# Nanobody mutants against a Raineyella S4 domain protein

The target was the RNA-binding S4 domain-containing protein from Raineyella.

Target sequence, possibly a single domain: MQSTSGPRTPGQDPQDTPPGAADDPISSAADEQTIKLGQFLKWANLAESGAEARELVQGGYVRVDGEVETRRGRHLHVGQQVTLAYPGEDEITVVVEDL

Starting nanobody, numbered sequentially along the chain: DVQLVESGGGVVQPGGSLRLSCVASGYTFRYLSFGWYRQAPGKEREKVAHIINERNPIYADSAKGRFTISRDESKNTVYLQMNSLRPEDTAAYYCRAYVYFTDRYYWGQGTLVTVSS

Computed backbone of the complex, before any changes:
Amino acid sequence: MQSTSGPRTPGQDPQDTPPGAADDPISSAADEQTIKLGQFLKWANLAESGAEARELVQGGYVRVDGEVETRRGRHLHVGQQVTLAYPGEDEITVVVEDL
Amino acid sequence: DVQLVESGGGVVQPGGSLRLSCVASGYTFRYLSFGWYRQAPGKEREKVAHIINERNPIYADSAKGRFTISRDESKNTVYLQMNSLRPEDTAAYYCRAYVYFTDRYYWGQGTLVTVSS
Repeated sequence: MQSTSGPRTPGQDPQDTPPGAADDPISSAADEQTIKLGQFLKWANLAESGAEARELVQGGYVRVDGEVETRRGRHLHVGQQVTLAYPGEDEITVVVEDL
Repeated sequence: DVQLVESGGGVVQPGGSLRLSCVASGYTFRYLSFGWYRQAPGKEREKVAHIINERNPIYADSAKGRFTISRDESKNTVYLQMNSLRPEDTAAYYCRAYVYFTDRYYWGQGTLVTVSS
């Protein structure tokens, strides 16, 4: 089954990706191309704390590739777009990029 | 630990420009994301600008069109170019770094910007 649509590890299981299995945390993060949505919001300064990130995501103010995402543990891949659409403010969209 | 040293603050007339620098050390620069914050006397600290990489700068409304954040990995430095300065831009300006792999924030000591008419 490698009609892969997604030859990379799609979805939520980055450890299925083979060659980056070394124990280097920096290499592993880059190889898997994943960051969880809650941490991405902090990384991109769209949230200033884990609590704020949780409130934004669970409140439905965050979209991934245009669709509302309410799970702050959603894994993101390079090229995906994260949009913060808080009421009363302009929307902000940030693209997930390689480290 | 990450260490951040800001410089470039000073006194300038309205309409003037300043360029702030934030030199980072103690961690691999590319795994840091950076922001500039400011705090005027008697006010809460507020965001000014944030950068993950050169393609994703994010600005507060008060900074849009006047300020530019950038980074130079070869110098381990983040910049804030501030143009068309106004008296309300008077504040202590702080660099902040977020380390992805440790989920930690670090702050510089700040540099003072005074815009006086």

All structures and binding outcomes here were predicted by computation, and none was measured.

## I to L at position 52

When I to L at position 52 was introduced into the starting design, predicted binding was essentially unchanged. Either side chain at this CDR2 site rested against target W43 and A44. Nearby binder N53, R55 and N56 lost their polar links to target E97 at little apparent cost. The starting design remained the running best.

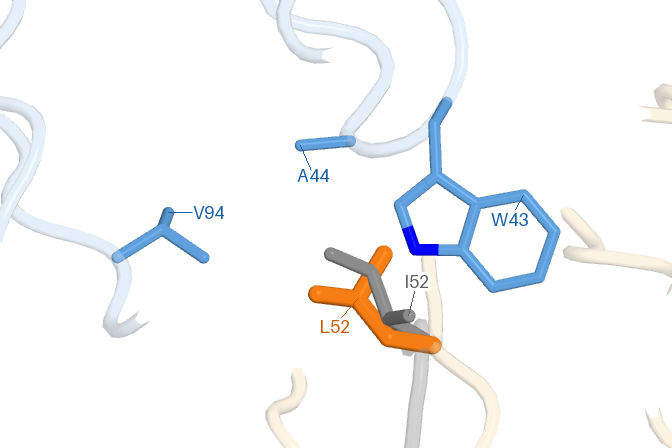
I to L at position 52, with the old side chain gray, the new one orange, and target W43, A44 and V94 blue. Here and below, any dashes link polar atoms that lie close in one sampled model; the text follows the consensus of the predictions, so the two can differ.

## L to N at position 32, R to G at 96, Y to F at 98, F to I at 101

Together, these changes greatly destabilized the modelled complex, leaving no reliable placement for the binder. Previously, its CDR3 had hydrogen-bonded to target N45 through R96, covered target K42 and W43 with Y98, and reached target L99 with F101. No single change could be blamed.

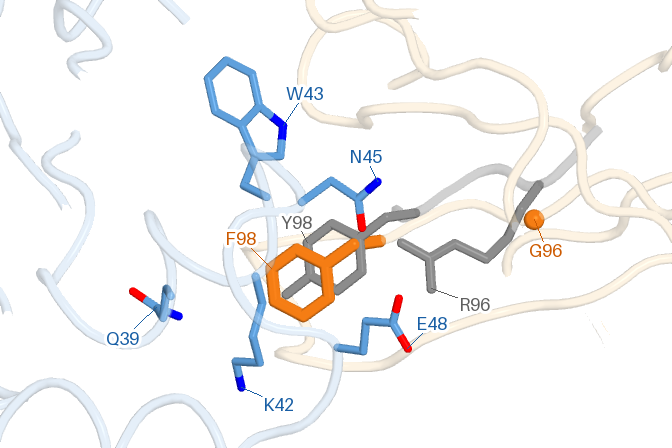
Y to F at position 98 and R to G at 96, with target Q39, K42, W43 and N45.

## H to A at position 50, Y to K at 98, Y to D at 100, Y to R at 105

This mutant was expected to bind far more weakly than the running best, and its interface was uncertain. Binder H50, Y98 and Y100 had all contacted target W43, so trading their rings for small or charged groups plausibly dismantled the surface around that tryptophan.

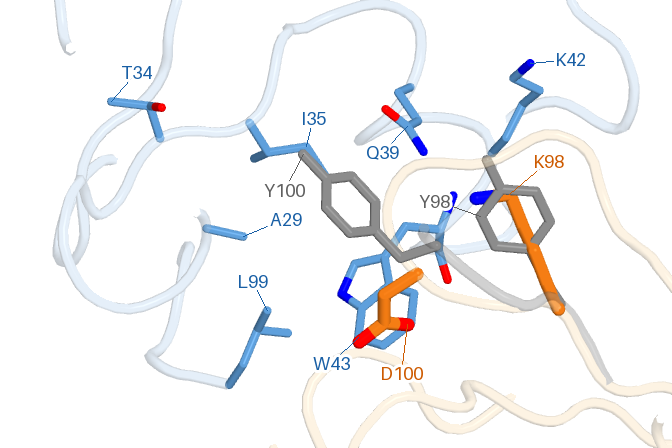
Y to D at position 100 and Y to K at 98, overlaid on the earlier complex near target I35, K42 and W43.

## Y to L at position 31

The mutant with Y to L at position 31 bound less tightly than the running best in the prediction. Both residues at this CDR1 site lay against target L99, so the contacts did not explain the loss.

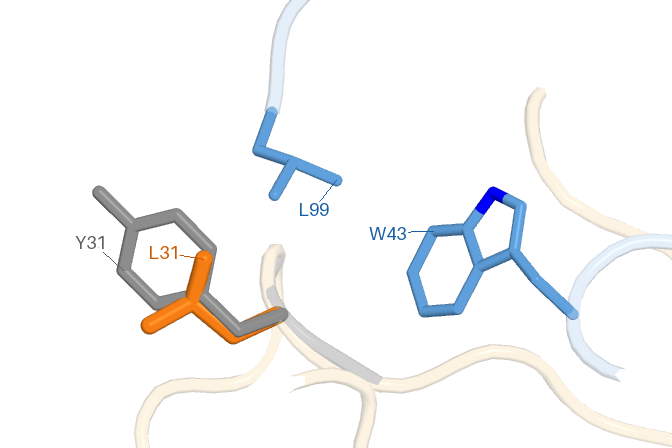
Y to L at position 31, with target W43 and L99.

## Y to S at position 100

When Y to S at position 100 was introduced, predicted binding was greatly weakened. This CDR3 residue kept its backbone hydrogen bond to target Q39 but no longer covered target I35 and W43. The binder shifted, and its Y98 lost a hydrogen bond to target Q39. Serine was probably too small and polar for this hydrophobic patch.

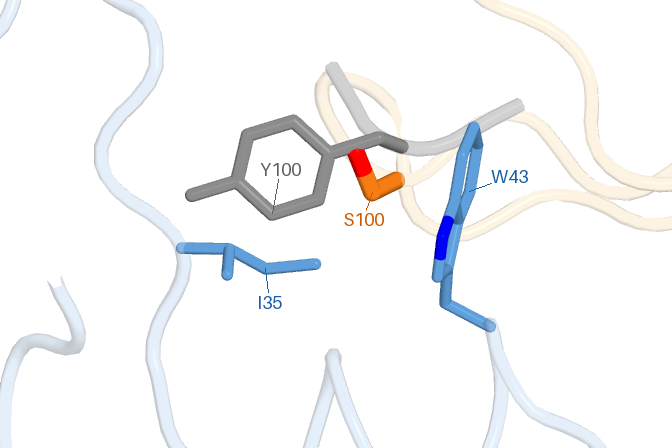
Y to S at position 100, with target I35 and W43.

## R to A at position 55, I to T at 58

The computed outcome of these CDR2 changes was a complex of about the same stability. Binder position 55 lost its salt bridge to target E97, and position 58 its contact with target I92. The binder resettled, and a new salt bridge from its R96 to target E48 may have compensated.

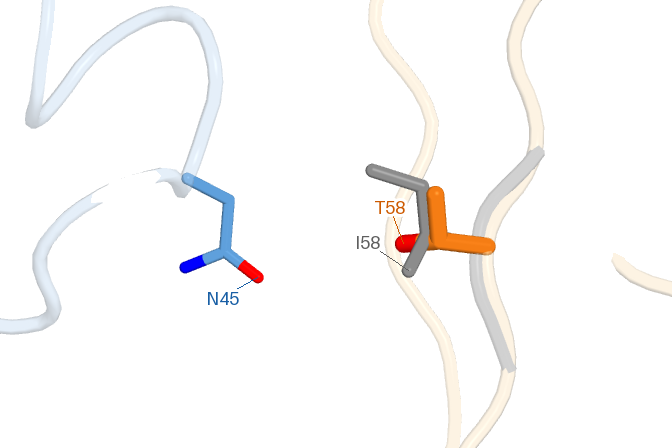
I to T at position 58, with target N45.

## Y to L at position 98, Y to M at 100

This CDR3 double mutant was predicted to show weaker binding than the running best. Binder L98 still met target W43 but lost Q39 and K42, while binder M100 touched target I35, W43 and L99 without the backbone bond to Q39. Flexible chains may have fitted less well than rings, though the two effects were not separable.

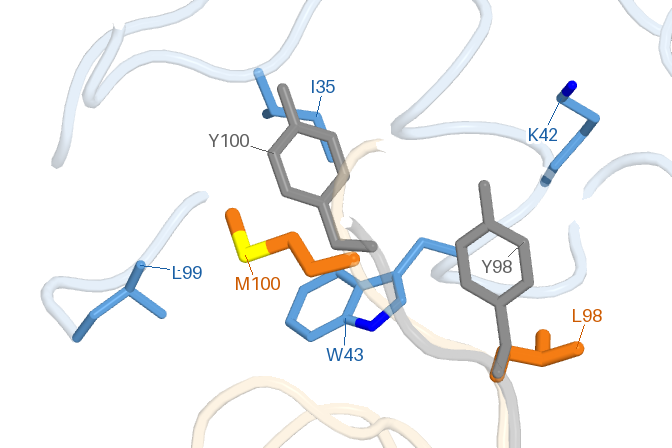
Y to M at position 100 and Y to L at 98, with target I35, K42, W43 and L99.

## R to I at position 55, Y to M at 100

As modelled, this mutant held the target less tightly than the running best. Binder I55 touched target E97 but could not form arginine's salt bridge, and binder M100 again lacked the backbone bond to target Q39. Binder N56 and Y98 also lost hydrogen bonds, suggesting that nonpolar contact did not repay the polar losses.

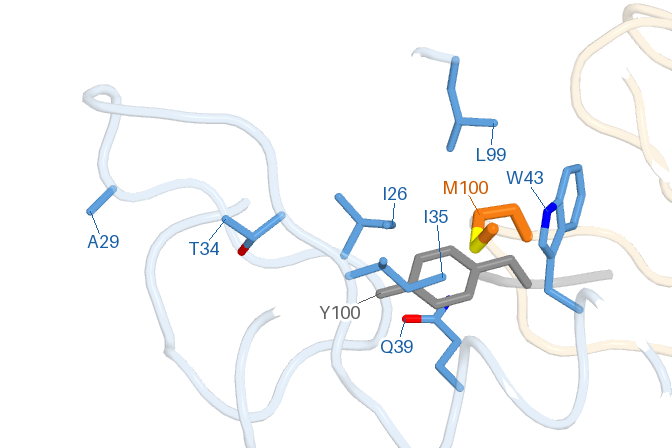
Y to M at position 100, with target I35, Q39, W43 and L99.

## N to H at position 56

Introducing N to H at position 56 weakened predicted binding. This CDR2 residue stayed against target V94 but lost its hydrogen bond to target E97, and the binder moved. The bulkier ring perhaps could not place a donor where the amide had.

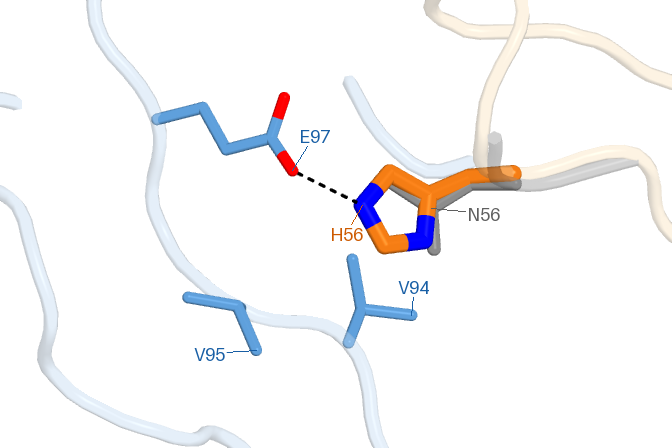
N to H at position 56, with target V94, V95 and E97.

## N to H at position 53, Y to L at 100

These changes left the modelled complex about as stable as before and were not kept. In CDR2, binder H53 hydrogen-bonded to the backbone of target D98, replacing a bond to E97. Binder L100 kept the backbone bond to target Q39 and covered I35, W43 and L99, suggesting that an aliphatic side chain could serve there, at least alongside binder H53.

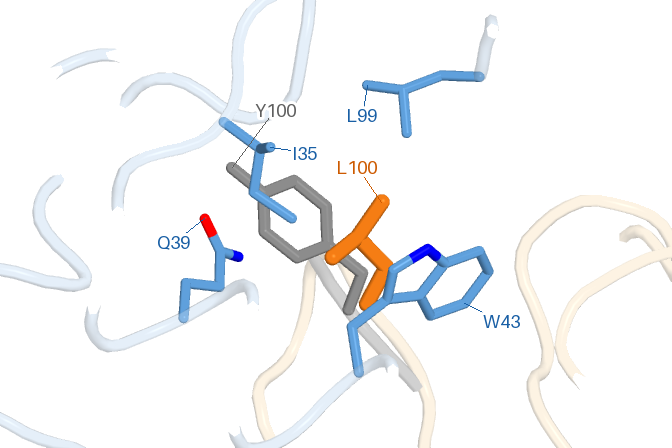
Y to L at position 100, with target I35, Q39, W43 and L99.

## I to L at position 52, R to A at 55, N to D at 56, I to T at 58

This CDR2 mutant was expected to show far weaker binding than the running best, and no dependable complex emerged. The changes at 52, 55 and 58 had been tolerated in earlier mutants. Binder D56 may have repelled target E97, especially without the positive charge of binder R55, but it was never tested alone.

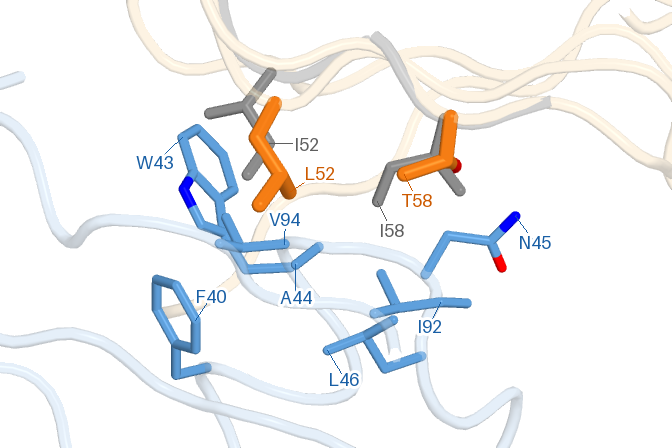
I to L at position 52 and I to T at 58, overlaid on the earlier complex near target W43, A44, I92 and V94.

## Y to K at position 105

The mutant with Y to K at position 105 was computed to bind less tightly than the running best. This CDR3 tyrosine had only grazed the target, whereas lysine hydrogen-bonded to the backbone of target E48. However, the binder shifted and its R96, Y98 and Y100 lost hydrogen bonds to target N45 and Q39, which likely outweighed the gain.

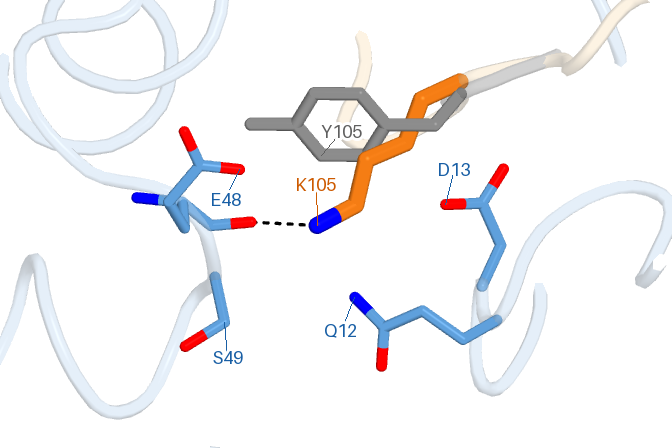
Y to K at position 105, with target E48 and S49.

## Y to F at position 98

When Y to F at position 98 was introduced alone, predicted binding improved, and this mutant became the running best. Without the hydroxyl, the ring touched target Q39 instead of hydrogen-bonding to it, and still lay against target K42 and W43. The binder resettled, pairing its R96 with target E48 and bringing its F101 onto target Q33. The ring apparently mattered more than the hydrogen bond.

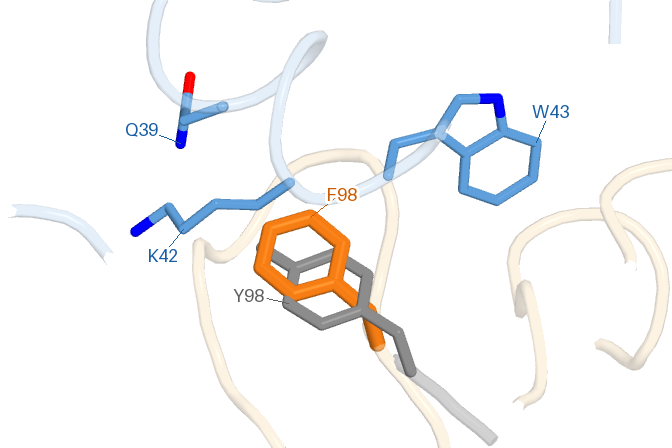
Y to F at position 98, with target Q39, K42 and W43.

## R to A at position 55, P to I at 57

These CDR2 changes stabilized the predicted complex and were carried forward. The salt bridge to target E97 disappeared, and neither new residue made lasting contact with the target. Binder H50 regained contact with target A44 but lost its bond to the W43 backbone. The contacts did not explain the gain, although removing proline may have relaxed the loop.

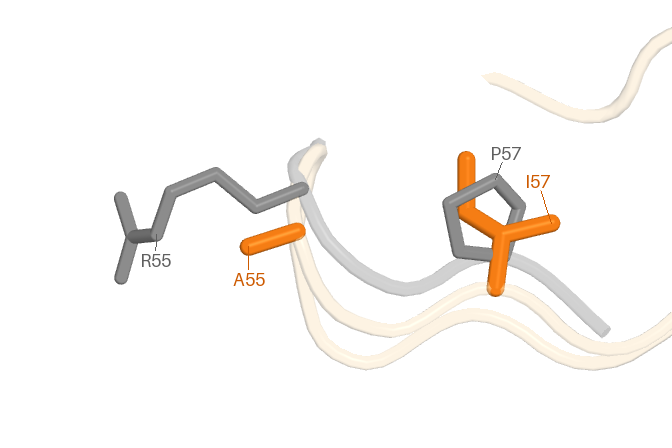
R to A at position 55 and P to I at 57, with no target residue near enough to draw.

## Y to P at position 31, I to L at 52, V to N at 99, F to K at 101

This mutant was predicted to bind more strongly than the running best and replaced it. Binder P31 traded contact with target L99 for a backbone hydrogen bond to W43, while binder L52 stayed against target W43 and A44. In CDR3, N99 and K101 had little or no contact. The repositioned binder gained hydrogen bonds from N53 to target D98 and from the Y100 backbone to target Q39. Better seating may explain the gain, which belonged to the changes as a group.

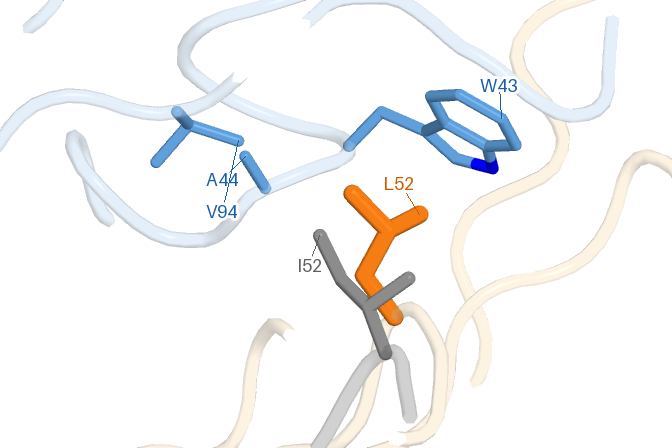
I to L at position 52, with target W43, A44 and V94.

## Y to N at position 100

In the model, the mutant with Y to N at position 100 bound less tightly than the running best. Asparagine kept the backbone bond to target Q39 and contact with W43, but lost I35 and L99, probably because it was too short and polar. Binder N53 also lost its bond to target D98.

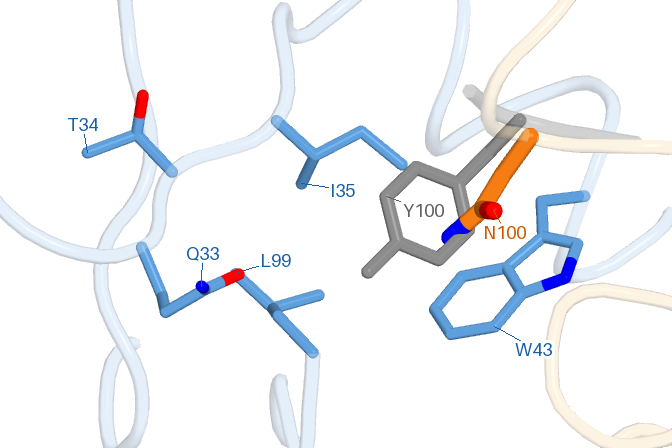
Y to N at position 100, with target I35, W43 and L99.

## Y to D at position 100

Introducing Y to D at position 100 sharply weakened predicted binding. Aspartate still met target I35, W43 and Q39 but lost L99, and the binder shifted, breaking the bond from its N53 to target D98. Holding a charge against a hydrophobic patch likely carried a heavy desolvation cost.

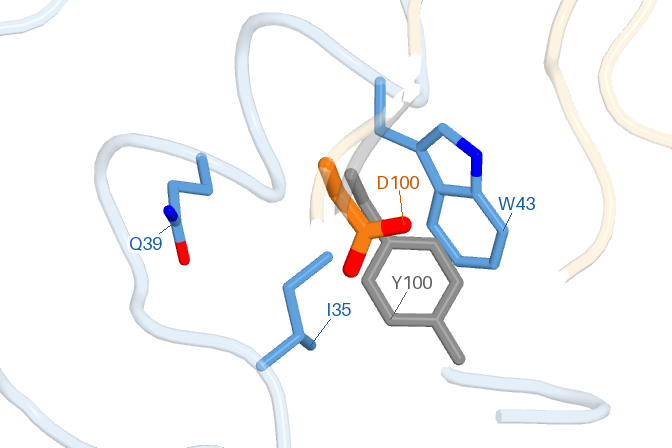
Y to D at position 100, with target I35, Q39 and W43.

## L to F at position 32, H to L at 50, A to R at 55, F to D at 98

The computed outcome of these changes was a severely destabilized complex with no trustworthy arrangement. Binder H50 had rested on target A44 and N45, and binder F98 on target K42 and W43. Replacing the latter ring with a carboxylate was a plausible cause, but was not isolated.

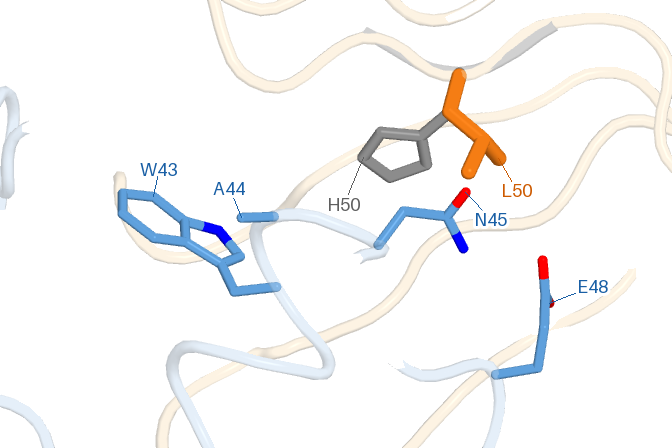
H to L at position 50, with target W43, A44, N45 and E48.

## Y to F at position 100, Y to H at 105

This mutant was predicted to bind far less tightly than the running best. Binder F100 preserved the tyrosine's contacts. Binder Y105 had by now settled against target K42 and hydrogen-bonded to the E48 backbone, whereas histidine only brushed them. That pointed toward position 105, although the binder also shifted and lost its bond to target D98, and a role for the hydroxyl at position 100 could not be excluded.

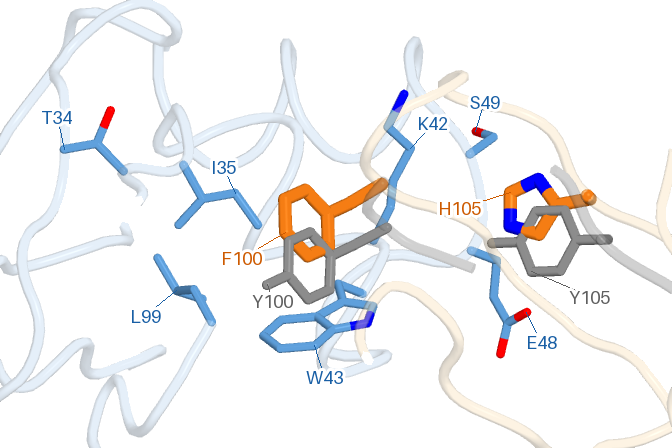
Y to F at position 100 and Y to H at 105, with target I35, K42, W43, E48 and L99.

## The overall best and what the target wants

The overall best combined Y to P at position 31, I to L at 52, R to A at 55, P to I at 57, Y to F at 98, V to N at 99 and F to K at 101. It was predicted to bind far better than the starting design, with a confidently modelled interface.

Final sequence: DVQLVESGGGVVQPGGSLRLSCVASGYTFRPLSFGWYRQAPGKEREKVAHILNEANIIYADSAKGRFTISRDESKNTVYLQMNSLRPEDTAAYYCRAFNYKTDRYYWGQGTLVTVSS

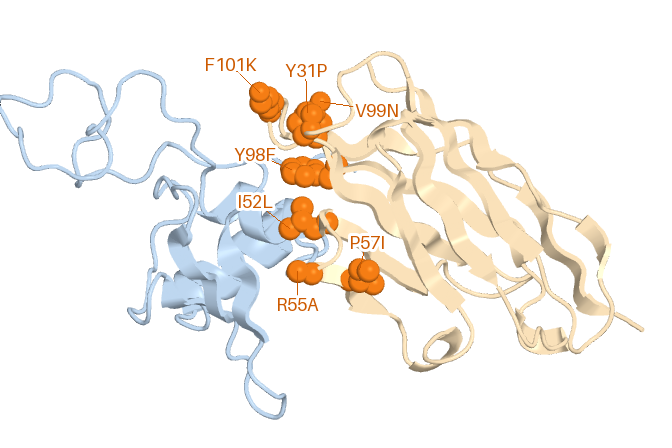
The final complex, with the target pale blue, the binder pale orange and the changed side chains as orange spheres.

The predictions favored surrounding target W43 with hydrophobic binder side chains: phenylalanine at 98, leucine or isoleucine at 52, and a large residue, most reliably tyrosine, at 100, where it also covered target I35 and L99. Binder P31 and S33 added hydrogen bonds to target W43, and binder H50 covered target A44 and N45.

Around this core, the favored design paired binder K47 and R96 with target E48, and binder D103 with target K42. It kept asparagine at 56 and tyrosine at 105, while the salt bridge to target E97 appeared dispensable. The predictions disfavored small polar or acidic residues at binder position 100, histidine at 56, leucine at 31, lysine at 105, and combinations that put a charge at 98.